Fitting an antibody to a HicB-like antitoxin

How do you grip a surface that is both oily and charged? Our target, a HicB-like antitoxin domain-containing protein, mixes aromatic side chains with many carboxylates. Covering a ring sheds water favorably, but covering a charge without giving it a partner is costly.

The target sequence: MKFAPKGKGSGVKSHIFKVVIEEDRFEDGRKAYHASCPALWGCHTWGHTAEEALANIQEAVELYVEDLRAAGEPIPVDPDRGAVEWPSPSVAINV

The starting antibody Fv: VH: QVQLQQPGTDLVKPGASVKLSCKASGYGFTRRHIHWVKQRPGQGLEWIGNILPKSGIINQNEKFKNKATLTVDKSSSTAYMHLSSLTSEDSAVYYCAITIAGLLYWGQGTTLTVSS VL: DIVMTQSQKFMSTSVGDRVSVTCKASQNIGNSVAWYQQKPGQSPKALIYSASNRLSGVPDRFTGSGSGTDFTLTISDVQSEDLTEYFCEQWLGPLSTFGGGTKLEIK

The predicted pose of the binder on its target:
Amino acid sequence: MKFAPKGKGSGVKSHIFKVVIEEDRFEDGRKAYHASCPALWGCHTWGHTAEEALANIQEAVELYVEDLRAAGEPIPVDPDRGAVEWPSPSVAINV
Amino acid sequence: QVQLQQPGTDLVKPGASVKLSCKASGYGFTRRHIHWVKQRPGQGLEWIGNILPKSGIINQNEKFKNKATLTVDKSSSTAYMHLSSLTSEDSAVYYCAITIAGLLYWGQGTTLTVSS
Amino acid sequence: DIVMTQSQKFMSTSVGDRVSVTCKASQNIGNSVAWYQQKPGQSPKALIYSASNRLSGVPDRFTGSGSGTDFTLTISDVQSEDLTEYFCEQWLGPLSTFGGGTKLEIK
Repeated sequence: MKFAPKGKGSGVKSHIFKVVIEEDRFEDGRKAYHASCPALWGCHTWGHTAEEALANIQEAVELYVEDLRAAGEPIPVDPDRGAVEWPSPSVAINV
Repeated sequence: QVQLQQPGTDLVKPGASVKLSCKASGYGFTRRHIHWVKQRPGQGLEWIGNILPKSGIINQNEKFKNKATLTVDKSSSTAYMHLSSLTSEDSAVYYCAITIAGLLYWGQGTTLTVSS
Repeated sequence: DIVMTQSQKFMSTSVGDRVSVTCKASQNIGNSVAWYQQKPGQSPKALIYSASNRLSGVPDRFTGSGSGTDFTLTISDVQSEDLTEYFCEQWLGPLSTFGGGTKLEIK
């Protein structure tokens, strides 16, 4: 197998973000779930269940990253806040 | 280009209700939380709450629980805030804003005057 | 609720001076602070996020610093257009709160 240097378009990588889901209350007093991404300032969303909050924070993080890329800003890599870069494509599952 | 269009002024009587509007353009309306912020003269900014148009989920400052009701009309890309039982303490500038990379980008605000 | 306190409501300064606007949080919020500028008759405009990160297009005379509970916005070489009002915002948890504002005035 021949070792070759990476060319353009071969550097696909993954960004992985820790999220935090906590119980909260809606204004009507019903149980809510707040989701946030510590490495992304201002990345907050909510759901009626933990599953909904997780789905919503996934979408919020995707939008945030779209915003950063559109502005030409770097995507954060901050291990202390759970933001890491993986040098290849990846798949993540929550169990 | 992102725009949040708000009427410049509104004049209402004590005890009445008002529905403030915020017409959005230049982005995917359903994907971003819309925030409302109150500013009384000389008294800084108070966050009222937000709504995500895709889900209709509202997160709101409990201080405004019985004062403000947040809604959206997805077909017109317009957010609304209904304020009830108006008093002179409700006279303020009310901003709508969206988050872009977590930061608030603001409309021009509506100046609400509650006066007899 | 996390209370953000800007202890000085007004500060006098002159063009060319260095001035520091302070903001204190009622609990440790790490770096979860943004700074906004508001000119008379206009909506607020973001300057700084994550305590110290300057937005693109914001003059480099604006510097944010601090972590934990004590945060500072410093303006070096104050310009006449900087003589306006500044707010801090925290957004650590689900409820965002603002400082009461600090208005910079000509000395």

Every structure and binding outcome here is computed, and nothing has been measured. Numbering runs sequentially along each chain, following no antibody scheme. HC and LC mark the binder's heavy and light chains, and unmarked residues belong to the target. Each mutant is built on the best design so far and compared with it, and its changes carry forward only where I say so.

1. If we put threonine in place of HC Arg32, binding is likely to be far poorer. This CDR-H1 arginine lies against Leu63 and forms a salt bridge with Asp67. Threonine has neither the reach nor the charge, which may be why no reliable complex emerges.

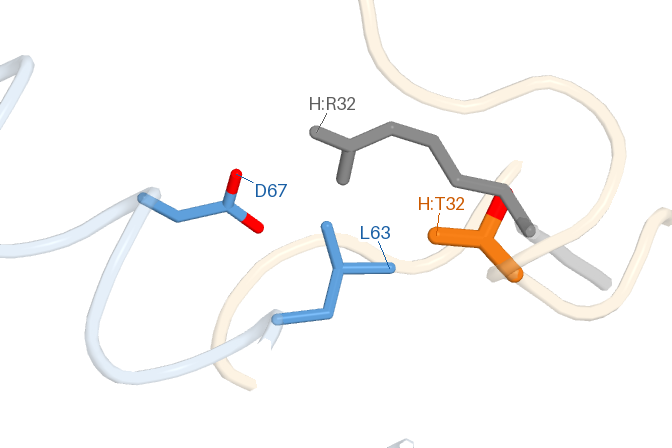
Threonine in place of HC Arg32, laid onto the earlier pose near Leu63 and Asp67, with the old side chain gray, the new one orange and the target blue. Each close-up shows one of several predicted models, with close polar atoms joined by dashes; the discussion ignores those that don't recur across predictions.

2. Under leucine in place of LC Asn31, threonine in place of LC Ala34 and phenylalanine in place of LC Leu92, predicted affinity goes down. Leucine cannot keep asparagine's hydrogen bond to Arg81, and threonine loses alanine's packing on Trp41. Phenylalanine only grazes His44, as leucine did, so nothing visibly offsets those losses.

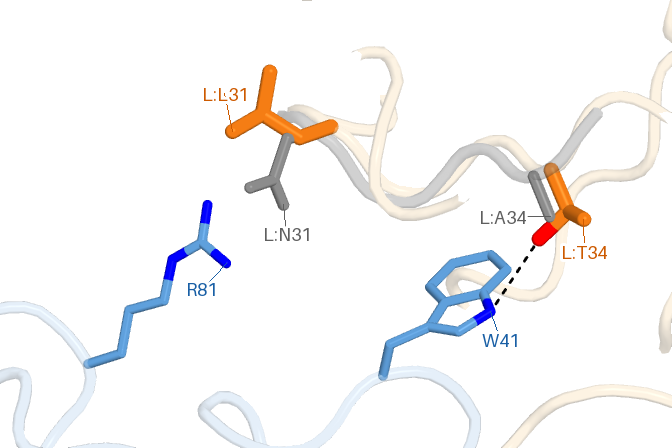
Leucine in place of LC Asn31 and threonine in place of LC Ala34, with Trp41 and Arg81.

3. With arginine in place of HC Asn50, alanine in place of HC Gly102 and glycine in place of LC Ser32, the modelled binder appears to underperform the best design so far. The arginine still rests on Trp46, the alanine now packs against Trp41 and Tyr64, and the glycine's backbone bonds to Trp41. But HC His33 leaves Trp46, and HC Ala101 loses its backbone bond to Tyr64. New contacts may come at the expense of established ones.

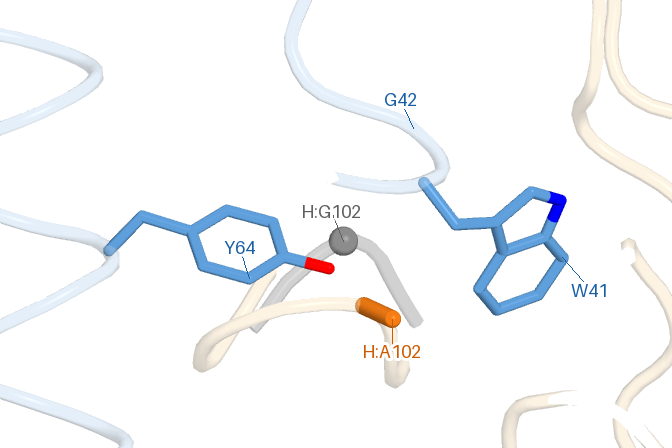
Alanine in place of HC Gly102, with Trp41, Gly42 and Tyr64.

4. If we put tryptophan in place of LC Ser50, binding is likely to be better. Serine in CDR-L2 hardly reaches Trp41, whereas the indole packs against both Trp41 and Arg81. A broad ring suits aromatic and cationic neighbors alike, which plausibly explains the gain. We keep this change.

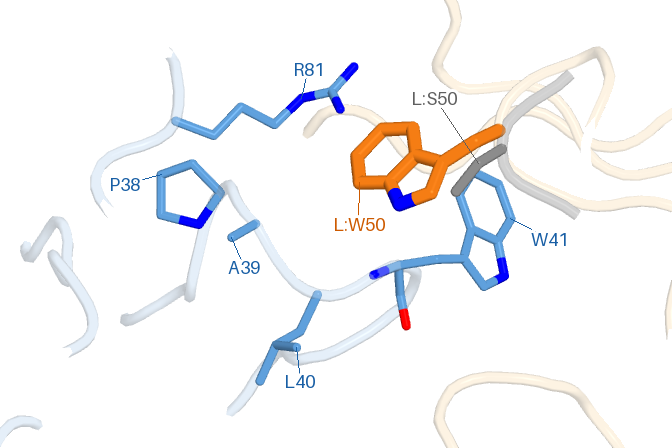
Tryptophan in place of LC Ser50, with Pro38, Trp41 and Arg81.

5. Under lysine in place of HC Ile100, computed affinity goes down. You might expect this CDR-H3 lysine to pair with Asp67, but it makes only glancing contact where isoleucine packed. An opposite charge nearby does not guarantee a salt bridge.

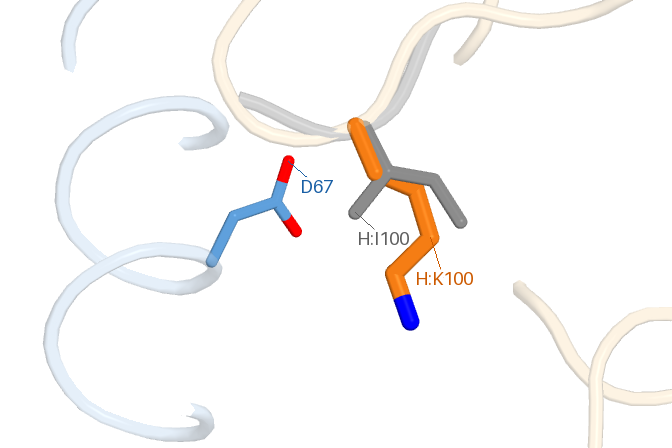
Lysine in place of HC Ile100, with Asp67.

6. With phenylalanine in place of HC Arg31 and methionine in place of HC Arg32, the binder is predicted to fall far behind. The arginines flank Leu63 and pair with Glu66 and Asp67, respectively. Without them, the model finds no dependable arrangement, suggesting that greasy side chains alone cannot hold this acidic helix.

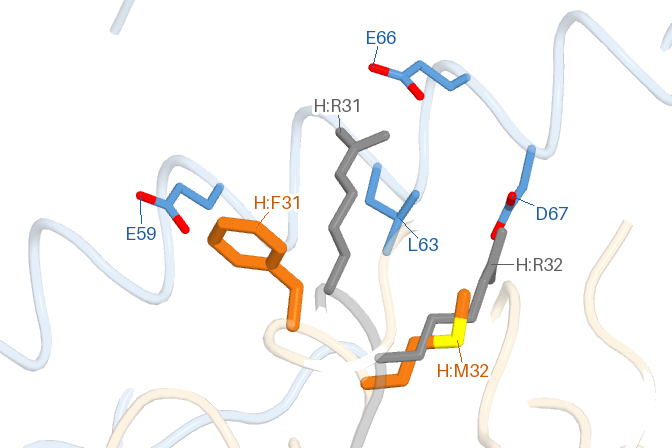
Phenylalanine in place of HC Arg31 and methionine in place of HC Arg32, laid onto the earlier pose near Leu63, Glu66 and Asp67.

7. If we put histidine in place of HC Leu103 and serine in place of LC Asn31, binding is likely to be poorer. Histidine gives up leucine's packing on Trp41, and the shorter serine drops the hydrogen bond to Arg81. Nearby, HC Ala101 and HC Gly102 rearrange their backbone bonds. Either change could be responsible.

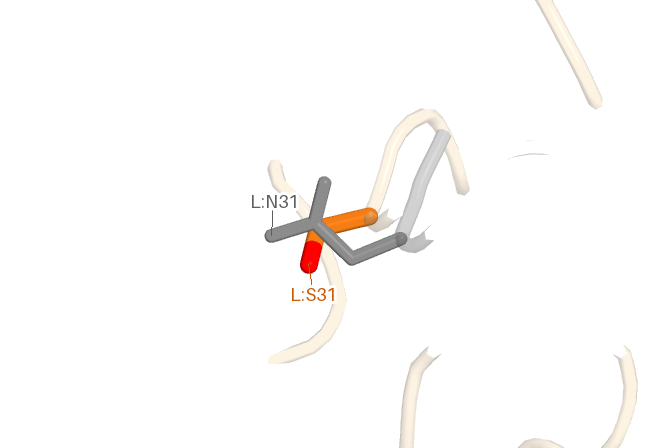
Serine in place of LC Asn31, with the old binder laid onto the new pose and no target residue close enough to draw.

8. Under tyrosine in place of HC Arg31, leucine in place of HC Asn50 and histidine in place of HC Asn59, predicted affinity falls. Both CDR-H2 replacements stay on Trp46, and histidine adds a hydrogen bond to Asp24. Tyrosine, however, forfeits the Glu66 salt bridge and most of the contact with Leu63, which may outweigh that addition.

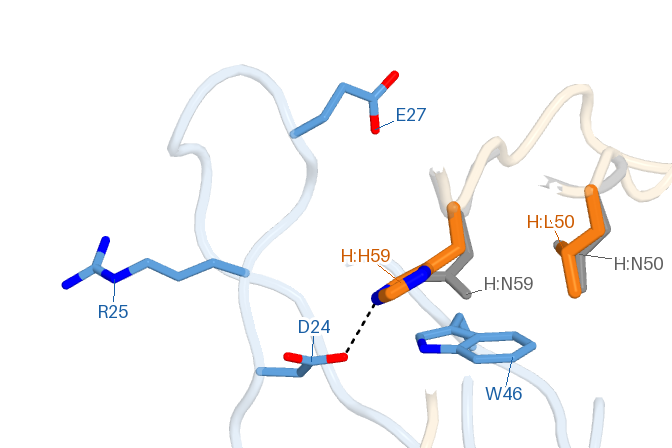
Histidine in place of HC Asn59 and leucine in place of HC Asn50, with Asp24 and Trp46.

9. With serine in place of HC Ala101, asparagine in place of HC Gly102 and arginine in place of LC Gly93, the modelled binder appears much weaker. Arginine finds a salt bridge with Glu22, but the tip of CDR-H3 loses backbone bonds to Tyr64 and Trp41. HC His33 and HC Asn50 also slip off Trp46. I suspect that larger residues unseat this loop.

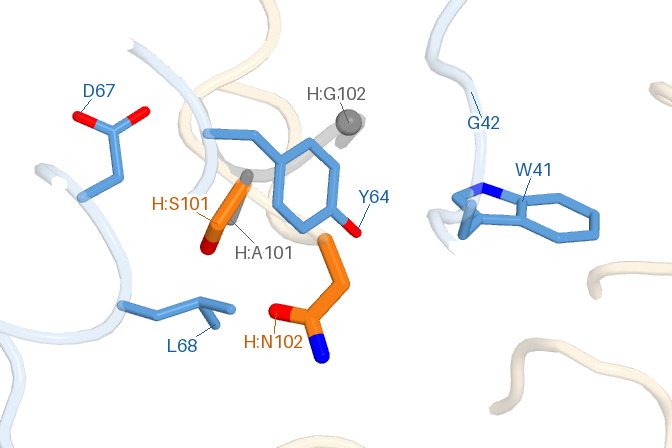
Serine in place of HC Ala101 and asparagine in place of HC Gly102, with Trp41, Tyr64 and Asp67.

10. If we put arginine in place of HC Asn59, lysine in place of HC Ile100 and glutamate in place of LC Asn31, binding is likely to be better. Arginine keeps the Trp46 contact and adds a salt bridge to Asp24, while glutamate turns the hydrogen bond with Arg81 into another. Lysine packs on Asp67, as isoleucine did. Since lysine alone was unfavorable, the two charge pairs are the likelier explanation, though we cannot separate them. All three changes stay.

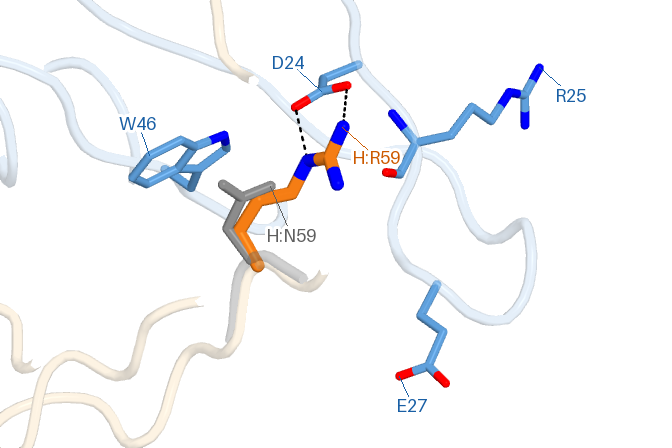
Arginine in place of HC Asn59, with Asp24, Arg25, Glu27 and Trp46.

11. Under proline in place of HC Ile58, computed affinity drops sharply. Both residues merely brush Phe26, so contacts do not explain this. Proline restricts the backbone and lacks an amide hydrogen, and might distort the CDR-H2 strand carrying HC Ile57 and HC Arg59.

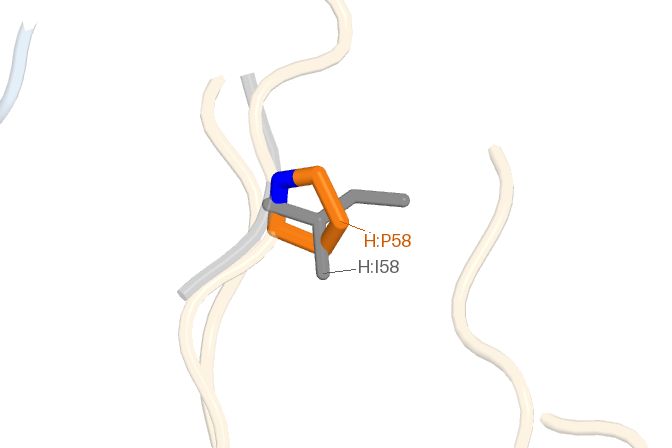
Proline in place of HC Ile58, with no target residue close enough to draw.

12. With phenylalanine in place of LC Trp91 and tyrosine in place of LC Leu92, the binder is predicted to trail the best design so far. Phenylalanine preserves the CDR-L3 contacts with Trp41, Gly42 and His44, and tyrosine remains peripheral. HC Gln60 loses a hydrogen bond to Glu27. The smaller ring may cover less surface, but the contacts give no clear answer.

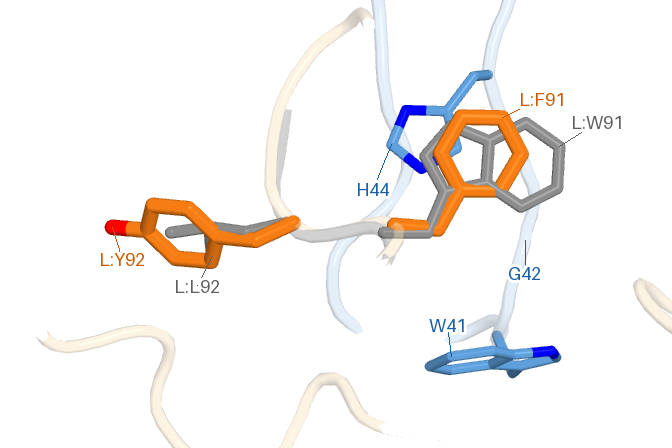
Phenylalanine in place of LC Trp91 and tyrosine in place of LC Leu92, with Trp41, Gly42 and His44.

13. If we put isoleucine in place of both HC Arg59 and LC Ser32, binding is likely to be much poorer. The HC isoleucine packs on Phe26 and Trp46, and the LC one on Trp41. Yet the Asp24 salt bridge disappears, along with the bond from HC Gln60 to Glu27. Extra hydrophobic contact seems a poor trade for these polar links.

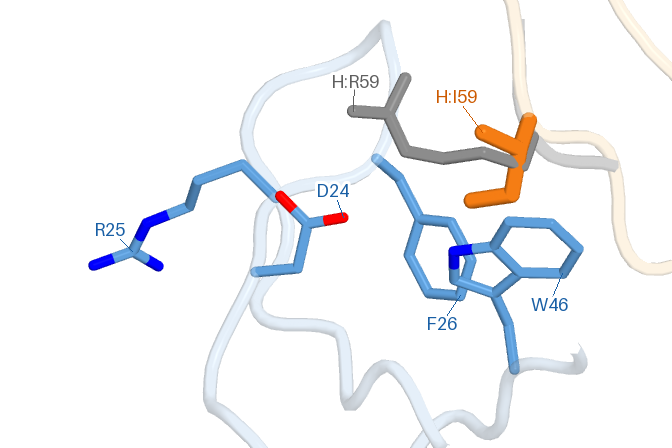
Isoleucine in place of HC Arg59, with Asp24, Phe26 and Trp46.

14. Under isoleucine in place of LC Trp50 and tyrosine in place of LC Pro94, predicted affinity falls steeply. Isoleucine holds Trp41 but loses Arg81. Proline nestled among Asp24, His34 and Trp46, whereas tyrosine keeps only Trp46. HC His33 also loses a hydrogen bond to Thr45, so the disturbance seems to spread.

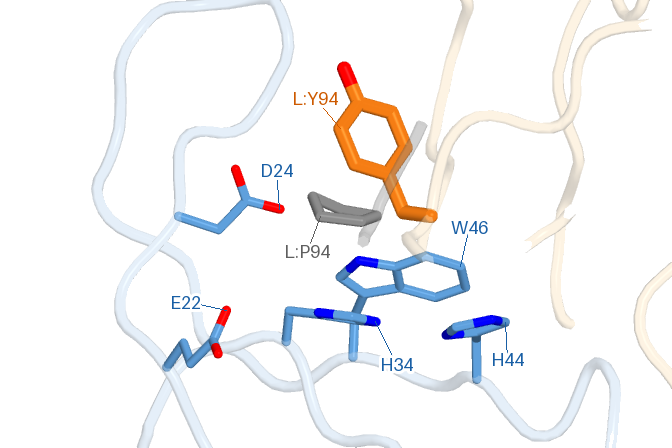
Tyrosine in place of LC Pro94, with Asp24, His34 and Trp46.

15. With serine in place of LC Leu92, the modelled binder appears to match the best design so far. Leucine only skims His44 and serine makes no lasting contact, so there is probably little to lose. We stay with leucine.

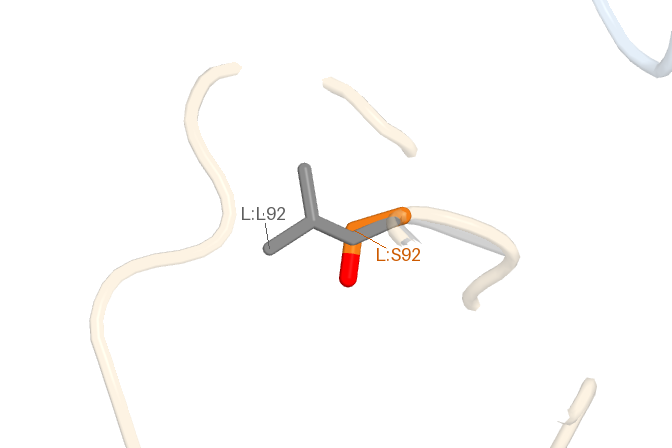
Serine in place of LC Leu92, with no target residue close enough to draw.

16. If we put tyrosine in place of HC Gly102 and phenylalanine in place of HC Leu103, binding is likely to be far poorer. Tyrosine reaches Leu68 but gives up glycine's backbone bond to Trp41, and phenylalanine loses even leucine's light touch there. HC His33 and HC Asn50 again leave Trp46, consistent with a loop that has little spare room.

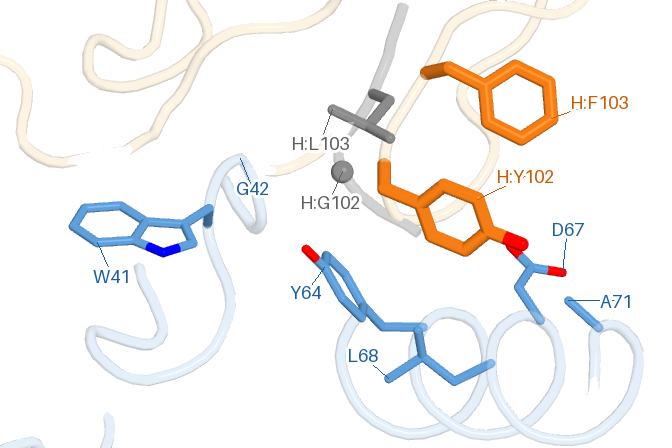
Tyrosine in place of HC Gly102 and phenylalanine in place of HC Leu103, with Trp41, Tyr64 and Leu68.

17. Under isoleucine in place of both LC Leu92 and LC Ser96, computed affinity goes up. The first still only grazes His44, and the second position stays clear of the target. Contacts offer no explanation, though branched side chains might steady CDR-L3. We keep both changes.

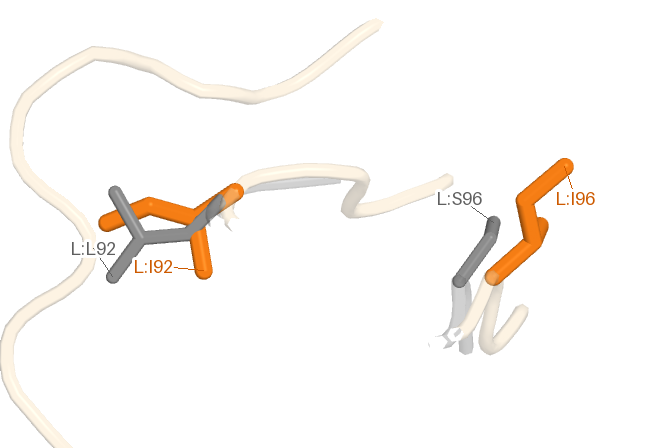
Isoleucine in place of LC Leu92 and LC Ser96, with no target residue close enough to draw.

18. With phenylalanine in place of HC His33, arginine in place of LC Ser56 and lysine in place of LC Gly93, the binder is predicted to do less well. Phenylalanine still packs on Thr45 and Trp46 but cannot make histidine's hydrogen bond to Thr45. Arginine converts a hydrogen bond with Glu73 into a salt bridge, while lysine, like glycine, hardly engages. HC Arg59 also loses a bond to the Arg25 backbone, and these losses may outweigh the new pair.

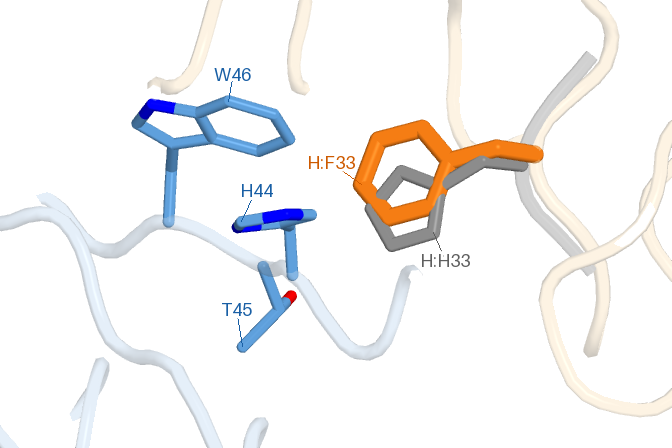
Phenylalanine in place of HC His33, with His44, Thr45 and Trp46.

The best design overall is mutant 17, predicted to bind far better than the start. It carries HC Arg59 and HC Lys100, together with LC Glu31, LC Trp50, LC Ile92 and LC Ile96.

Its sequence: VH: QVQLQQPGTDLVKPGASVKLSCKASGYGFTRRHIHWVKQRPGQGLEWIGNILPKSGIIRQNEKFKNKATLTVDKSSSTAYMHLSSLTSEDSAVYYCAITKAGLLYWGQGTTLTVSS VL: DIVMTQSQKFMSTSVGDRVSVTCKASQNIGESVAWYQQKPGQSPKALIYWASNRLSGVPDRFTGSGSGTDFTLTISDVQSEDLTEYFCEQWIGPLITFGGGTKLEIK

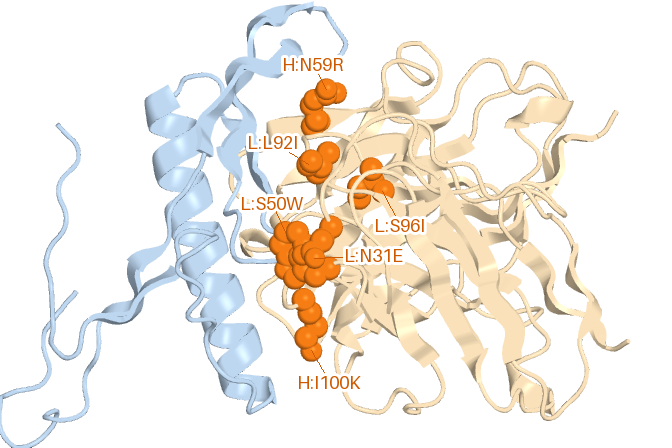
The whole final complex, with the target pale blue, the binder pale orange and side chains that differ from the start as orange spheres.

So what does this target want? The predictions favor covering its two tryptophans and pairing the charges around them. Around Trp41, they favor large rings at LC 50 and LC 91, with LC Ala34 and HC Leu103 alongside. Around Trp46, they favor the hydrogen-bonding HC His33, the hydrophobic HC Ile57 and the compact LC Pro94. Arginines at HC 31, HC 32 and HC 59 answer Glu66, Asp67 and Asp24, and glutamate at LC 31 answers Arg81. HC Ala101 and HC Gly102 seem best left small, so that their backbones can bond to the target.

The predictions argue against trading those salt bridges for hydrophobic contact, crowding the tip of CDR-H3, or putting proline at HC 58. Many of these preferences come from changes made together, so treat them as inferences still to be tested.